The target is a 4'-phosphopantetheinyl transferase domain-containing protein from Bacillaceae.

Target sequence: MKVFGLGVDIVDRERVERLTCKGSITCFIEKWLSTDERKYLETTTNKVELFSIIFSIKEAFIKASSGHVKLKDIKKIRVVMSEGAYSVSYDDFLKNKHCWITTNVFPNYTISSVTIVII

Starting binder sequence: VTEEDVEEAKAKLKASLSEADFIEVLNLLHQLIGEAVERGDPEKKREYVRQTVEAGRDYTEALAAQ

Predicted starting complex, target first:
């Protein structure tokens, strides 16, 4: 087991609100989110918080990828919520790797850490 | 959450090497980062981010050494 990369990302609530075109999530959904991630947003009561979680995970994953995953490909990073935990997939990038994801939500920001290791 | 709480969690992690204890260390560091951001302390924010990255490396290296 060897460290591939590590990333930490902090997402400010005001930044997410500014990224929302005229207070609409629609602009983000088409640019930055997969279909499954959009479904998660439709079923939650706190859409800004859930978007902040997903976005911070994607940003931390890009950082942890050590240049192998670019921001322009952020929509291709799939964040999955299962059994109260988050996981990530990006093509076959993780097939020989393991990925730990930790996310914490505070009133004005969300913090995510991604640790990628080679098995 | 205090820096002492993080050190206690790190000691527990070093003994157990469990994923649950690793996640607890990360959770405590995230709380310290959040508090540093809220009070406008960029030096402590940067330090706690660095410690978060370091904890991931240390845990991975400890697992590899088993």
């Amino acid at each position: 087991m060897k460290v591939f990369g590590l990333g930490v990302d902090i997402v400010d609530r005001e930044r997410v609100e500014r990224l929302t075109c005229k207070g609409s999530i629609t602009c983000f959904i088409e640019k930055w989110l997969s279909t499954d991630e959009r479904k998660y947003l439709e079923t939650t009561t706190n859409k800004v918080e859930l978007f902040s979680i997903i976005f911070s995970i994607k940003e931390a994953f890009i950082k942890a990828s050590s240049g192998h995953v670019k921001l322009k490909d952020i929509k291709k990073i799939r964040v999955v919520m299962s059994e109260g935990a988050y996981s990530v997939s990006y093509d076959d990038f993780l097939k020989n790797k393991h990925c730990w994801i930790t996310t914490n939500v505070f009133p004005n920001y969300t913090i995510s850490s991604v640790t990628i290791v080679i098995i | 959450v205090t820096e002492e709480d993080v050190e206690e969690a790190k000691a527990k992690l070093k003994a157990s090497l469990s994923e649950a204890d690793f996640i607890e260390v990360l959770n405590l560091l995230h709380q310290l980062i959040g508090e540093a951001v809220e009070r406008g302390d960029p030096e402590k924010k940067r330090e706690y981010v660095r410690q978060t990255v370091e904890a991931g490396r240390d845990y991975t290296e400890a697992l590899a050494a088993q």

All structures and binding effects described here are predicted by computation; none has been measured in the laboratory.

Trial 1 applies N27Q/H30F to the starting binder and is predicted to impair binding severely. Originally, binder Asn27 hydrogen-bonds to target Asn104, while binder His30 lies against target Thr102, Asn104, Ile111 and Ser112 and hydrogen-bonds to Asn104 and Ser113. The variant cannot be placed reliably on the target. Phenylalanine keeps a ring but lacks histidine's hydrogen-bonding nitrogens, a plausible cause, although this trial cannot separate the two changes.

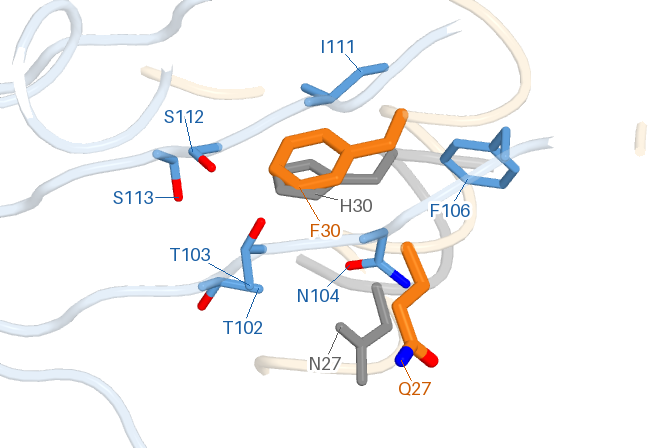
H30F and N27Q near target Thr102, Asn104, Ile111 and Ser113, with old side chains in gray, new ones in orange and target residues in blue. Throughout, dashed lines are the polar contacts of just the one model drawn; only those that persist from model to model count as bonds in the text.

Trial 2, L26F/Y59V, is predicted to impair binding greatly. At binder position 26, phenylalanine keeps leucine's contact with target Thr102 and also reaches Leu6 and Ser113. Binder Val59, however, abandons the tyrosine's packing against target Trp100 and only grazes Val3. Elsewhere, the binder gains packing with target Thr115 and Ser113 but loses some with Ile10 and Tyr109. Losing the ring beside Trp100 may be costly, or the bulkier Phe26 may shift the binder.

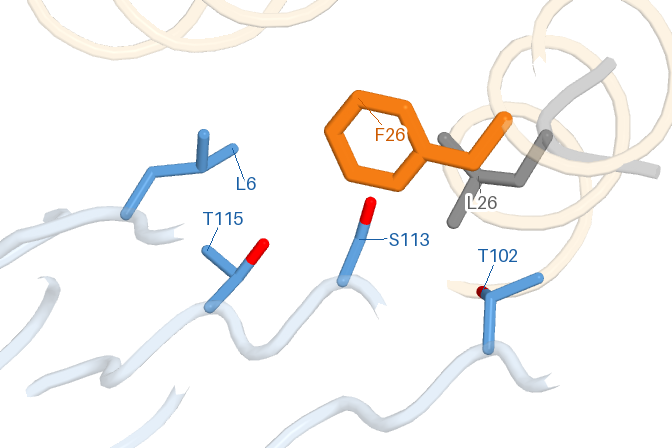
L26F among target Leu6, Thr102, Ser113 and Thr115.

In trial 3, F22L/Y59F is predicted to impair binding. Both original binder rings rest against target Trp100. Phe59 still does, but Leu22 makes no lasting contact with the target. This suggests that the smaller leucine cannot replace the ring at position 22, though removing the tyrosine hydroxyl could also matter.

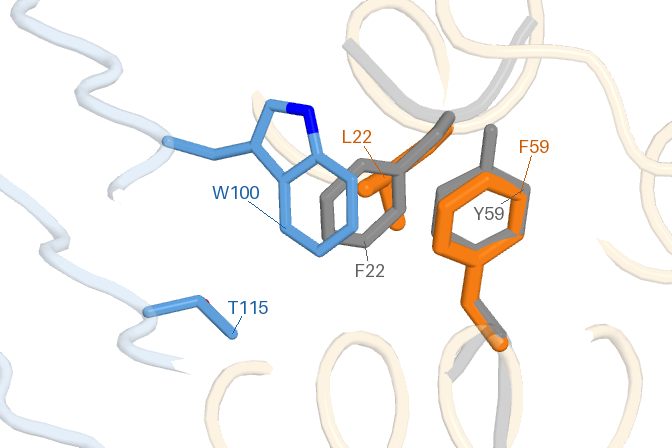
Y59F and F22L beside target Trp100 and Thr115.

Trial 4 introduces V53K/G56I, which is predicted to impair binding. Binder Lys53 retains valine's contact with target Leu6 and adds Val8, and binder Ile56 presses against target Leu6 and Thr115, which glycine only skimmed. Meanwhile, binder Glu38 loses target Tyr109, and binder Thr60 loses target Met1. New contacts need not mean a better fit: a branched side chain in place of glycine may wedge the helix away from the target's strands, and a charged lysine may be ill suited to this nonpolar patch.

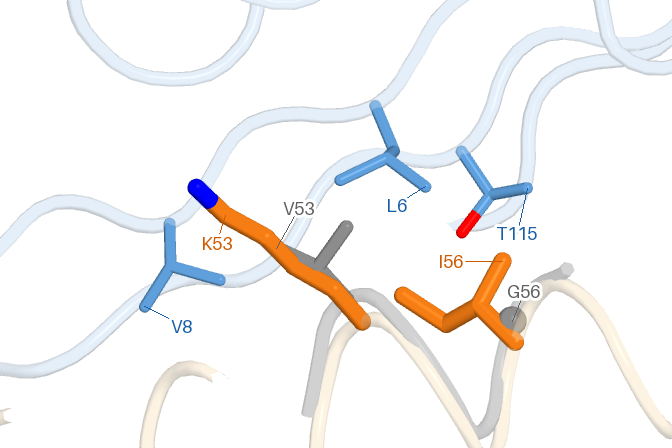
V53K and G56I opposite target Leu6, Val8 and Thr115.

With Q31E/A55L, trial 5 is predicted to leave binding about the same. Binder Glu31 leans on target Phe106 as the similarly shaped glutamine did, and neither alanine nor leucine at binder position 55 engages the target consistently. The starting design remains the running best.

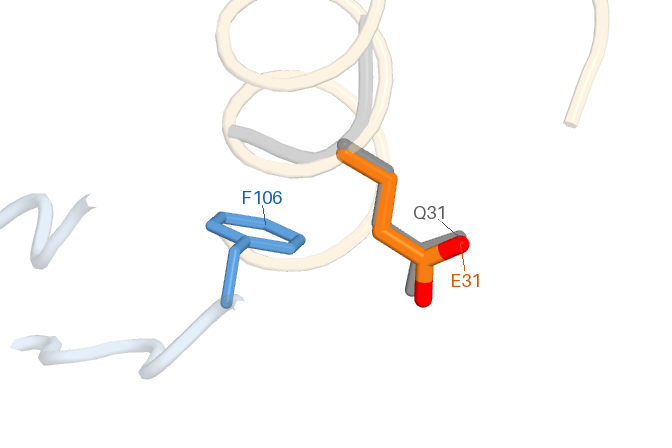
Q31E next to target Phe106.

Trial 6, I23Y/Y59W, is predicted to improve binding and becomes the running best. Binder Ile23 only brushed target Thr102; tyrosine extends that light touch to Trp100 and Ile101. Binder Trp59 keeps the packing against target Trp100, now with a larger ring system. In addition, binder Glu19 gains a hydrogen bond to Trp100, while binder Thr60 slips off target Met1 and Val3. A better arrangement around the target's tryptophan may explain the gain, but neither change can be credited alone.

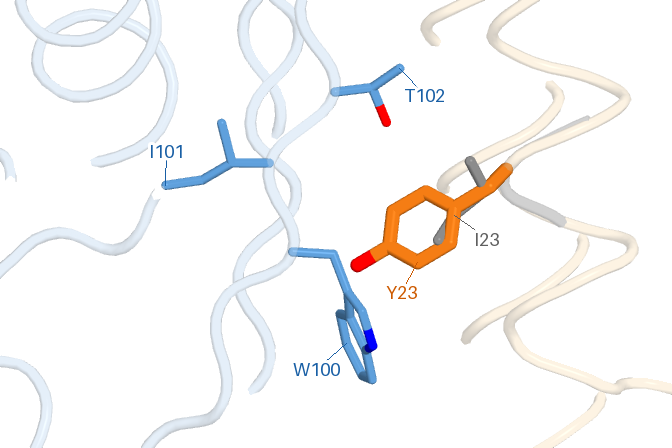
I23Y alongside target Trp100, Ile101 and Thr102.

Trial 7 makes W59H/L63W in this new running best and is predicted to impair binding sharply. Beforehand, binder Trp59 meets target Trp100 and binder Leu63 meets target Met1; afterwards, no dependable bound arrangement emerges. Histidine offers a smaller, more polar ring, and tryptophan may be too large for the leucine's place, so either could be responsible.

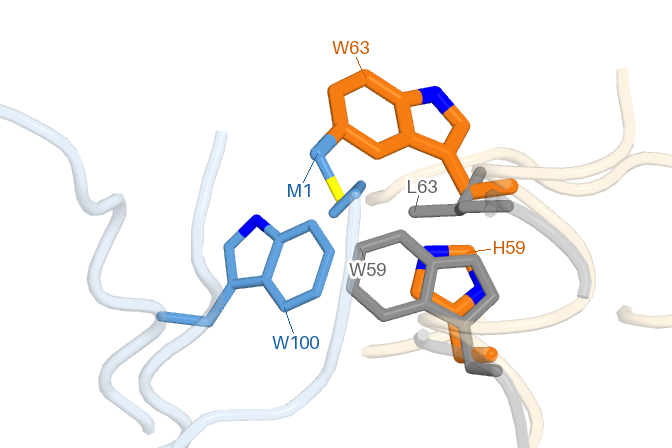
L63W and W59H near target Met1 and Trp100.

In trial 8, H30V/A64V is predicted to impair binding heavily. The changes replace binder His30, with its hydrogen bonds to target Asn104 and Ser113, and binder Ala64, which touches target Met1. The variant's position on the target is too uncertain to assign new contacts. Valine, like phenylalanine in trial 1, cannot form those side-chain bonds. Together the trials point to His30 as an anchor, although each includes a second change.

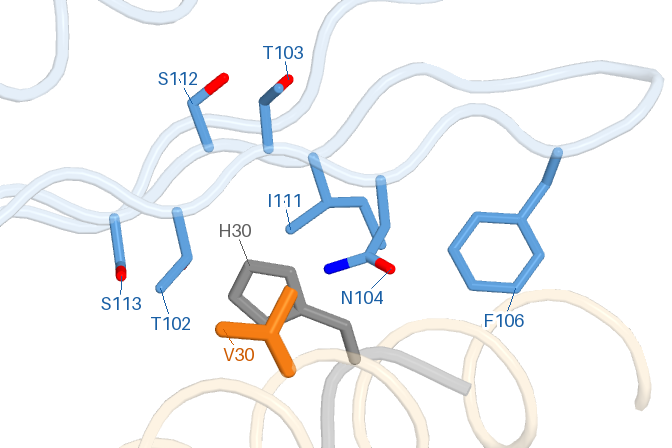
H30V facing target Thr102, Asn104, Phe106, Ile111 and Ser113.

Trial 9 tests K45L/G56V, and the pair is predicted to impair binding severely. In the running best, binder Lys45 lies against target Ile10, and binder Gly56 just reaches target Leu6 and Thr115. The variant has no trustworthy placement. As in trial 4, a branched residue at position 56 may crowd the target, but the smaller valine accompanies a larger loss than isoleucine did, so the partner change or the different background probably matters too.

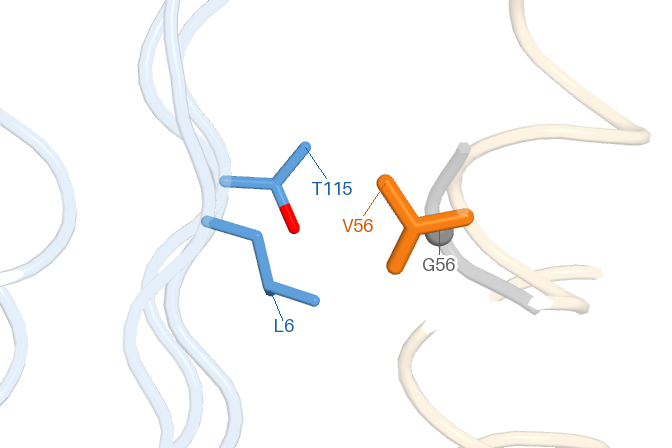
G56V opposite target Leu6 and Thr115.

Trial 10, T60V, is predicted to improve binding and is carried forward. Binder Thr60 packs against target Val117; valine keeps that contact and recovers target Met1 and Val3, although binder Ala64 loses Met1. Valine has nearly the shape of threonine, with a methyl group in place of the hydroxyl. Because the change stands alone, the gain belongs to it, and the likely reason is that a wholly nonpolar side chain better suits these hydrophobic neighbours.

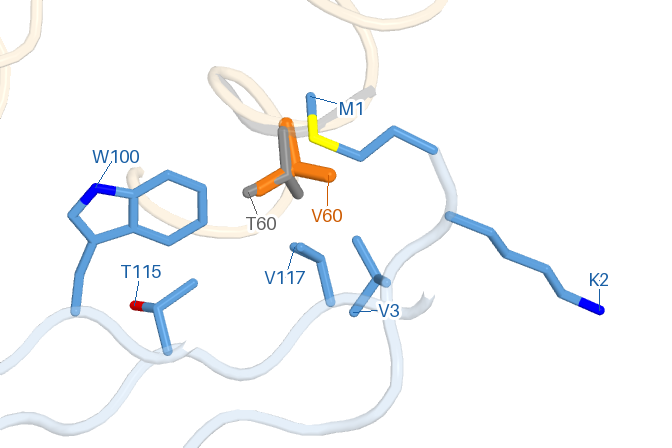
T60V among target Met1, Val3, Trp100 and Val117.

For trial 11, N27Q/E38D, little change in binding is predicted, and neither change is kept. Binder Gln27 rests against target Asn104 without the hydrogen bond that asparagine made. Binder Asp38 preserves glutamate's hydrogen bond to target Asn108 and its packing against Tyr109, and adds a hydrogen bond to that tyrosine. The effects may cancel, or both may be small. Since N27Q is tolerated here, H30F looks the likelier source of the loss in trial 1.

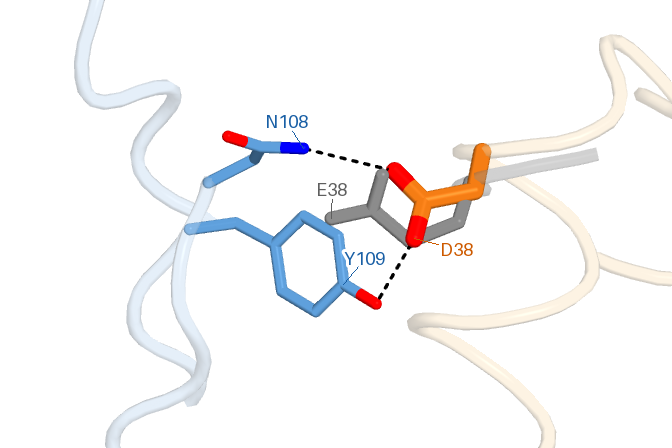
E38D beside target Asn108 and Tyr109.

Trial 12 brings G34A/V37L, which is predicted to improve binding, so both changes join the running best. Binder Gly34 had only glancing contact with target Ile111, whereas alanine sets its methyl group against target Phe106. Binder Leu37 keeps valine's contact with target Tyr109 and extends to Ile10, which binder Lys45 releases. These modest enlargements plausibly fill space over a hydrophobic patch. Both new residues also favor helices more than their predecessors, and their separate contributions are unknown.

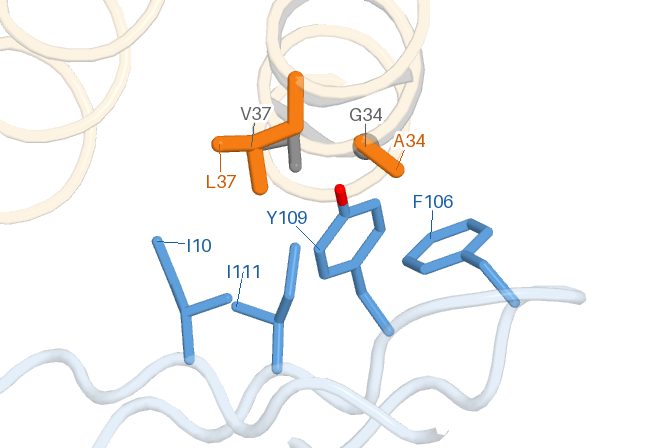
V37L and G34A near target Ile10, Phe106, Tyr109 and Ile111.

In trial 13, N27M is predicted to leave binding essentially unchanged and is not retained. Methionine trades the hydrogen bond to target Asn104 for packing against it, while binder Tyr23 and Leu63 settle onto target Trp100. Taken with trial 11, this suggests that the hydrogen bond from binder position 27 is replaceable.

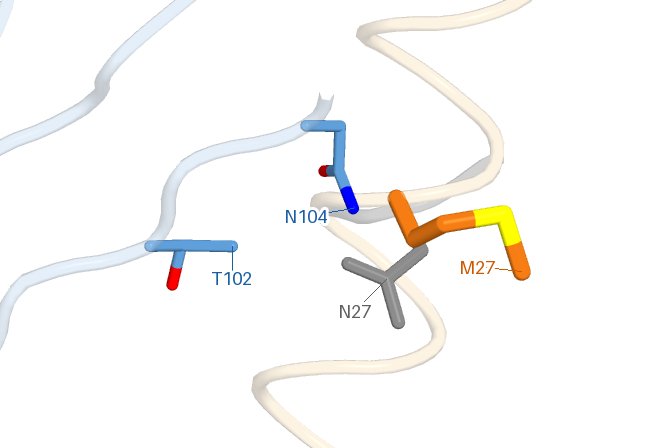
N27M next to target Thr102 and Asn104.

Trial 14, Y23I/W59F, has no appreciable predicted effect on binding, and the running best stands. Binder Ile23 lightly touches target Thr102, giving up tyrosine's faint contacts with Trp100 and Ile101. Binder Phe59 meets target Trp100 as tryptophan did. Thus neither residue introduced in trial 6 appears essential in this background, and the contacts do not explain why their removal costs so little. The tolerance of Phe59 also shifts suspicion in trial 3 toward F22L.

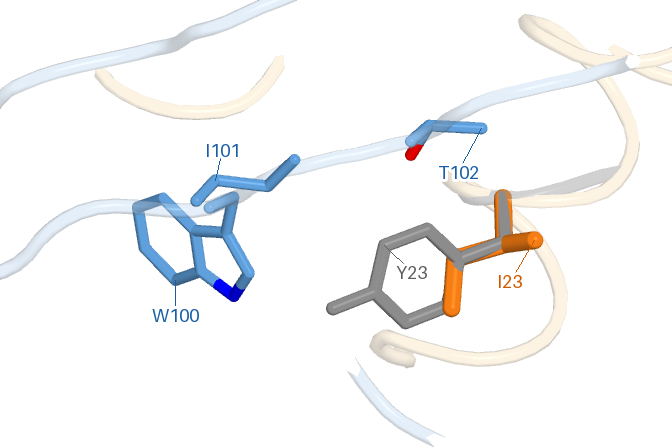
Y23I alongside target Trp100, Ile101 and Thr102.

With E19F/V60W, trial 15 is predicted to impair binding greatly. Binder Phe19 still touches target Trp100 but cannot make glutamate's hydrogen bond. Binder Trp60 retains valine's contacts with target Met1, Val3 and Val117 and adds Trp100. Yet binder Arg57, Trp59 and Leu63 lose target Val3, Trp100 and Met1, respectively, even as binder Lys45 regains target Ile10. The large ring seems to displace its neighbours, and the missing hydrogen bond may add to the cost.

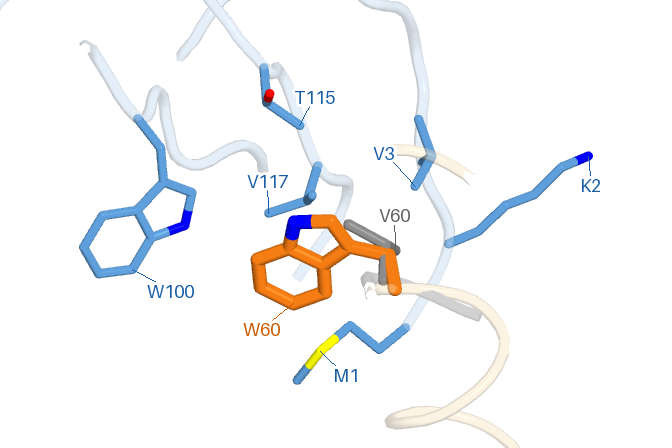
V60W among target Met1, Val3, Trp100 and Val117.

Trial 16, E19W/R57L, is predicted to impair binding strongly. Binder Trp19 keeps the packing against target Trp100 but loses the hydrogen bond, and binder Trp59 again parts from Trp100. Binder Leu57 touches target Val3 but no longer reaches Leu6 as the longer arginine did. Both trials with an aromatic residue at position 19 lose the same interactions with Trp100, suggesting that glutamate helps organize this site, though neither isolates its role.

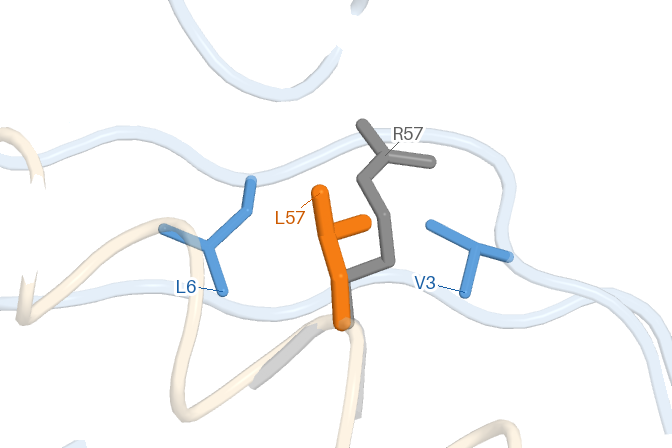
R57L beside target Val3 and Leu6.

The overall best is the design from trial 12. It carries I23Y/G34A/V37L/Y59W/T60V, which together are predicted to improve binding greatly over the start, and its interface is modelled with confidence.

Final binder sequence: VTEEDVEEAKAKLKASLSEADFYEVLNLLHQLIAEALERGDPEKKREYVRQTVEAGRDWVEALAAQ

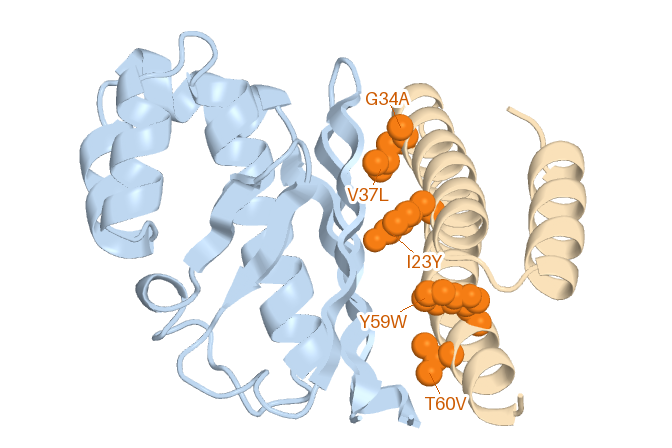
The whole final complex, with the target in pale blue, the binder in pale orange and side chains that differ from the start as orange spheres.

The predictions favor a binder whose second and third helices cover the target's strands with close-fitting nonpolar side chains and well-placed polar ones. On the second helix, they favor His30, hydrogen-bonded to target Asn104 and Ser113, and Glu19, hydrogen-bonded to target Trp100. Binder Ala34 and Leu37, favored as a pair, cover target Phe106, Tyr109 and Ile10. On the third helix, position 60 prefers a compact hydrophobic residue, valine, against target Met1, Val3 and Val117. Binder position 59 accepts tryptophan, tyrosine or phenylalanine beside target Trp100, and the binder's long Arg57 spans target Val3 and Leu6. Binder positions 23, 27, 31, 38 and 55 appear more forgiving.

The warnings come from paired changes and are therefore less certain. In the binder, the predictions argue against replacing His30, putting an aromatic ring at 19, shrinking Phe22, or using valine or histidine at 59. They also disfavor branched side chains in place of Gly56 and large rings at 26, 60 or 63. Modest additions of nonpolar surface fare better here than bulky ones, which can gain contacts locally while costing others across the interface.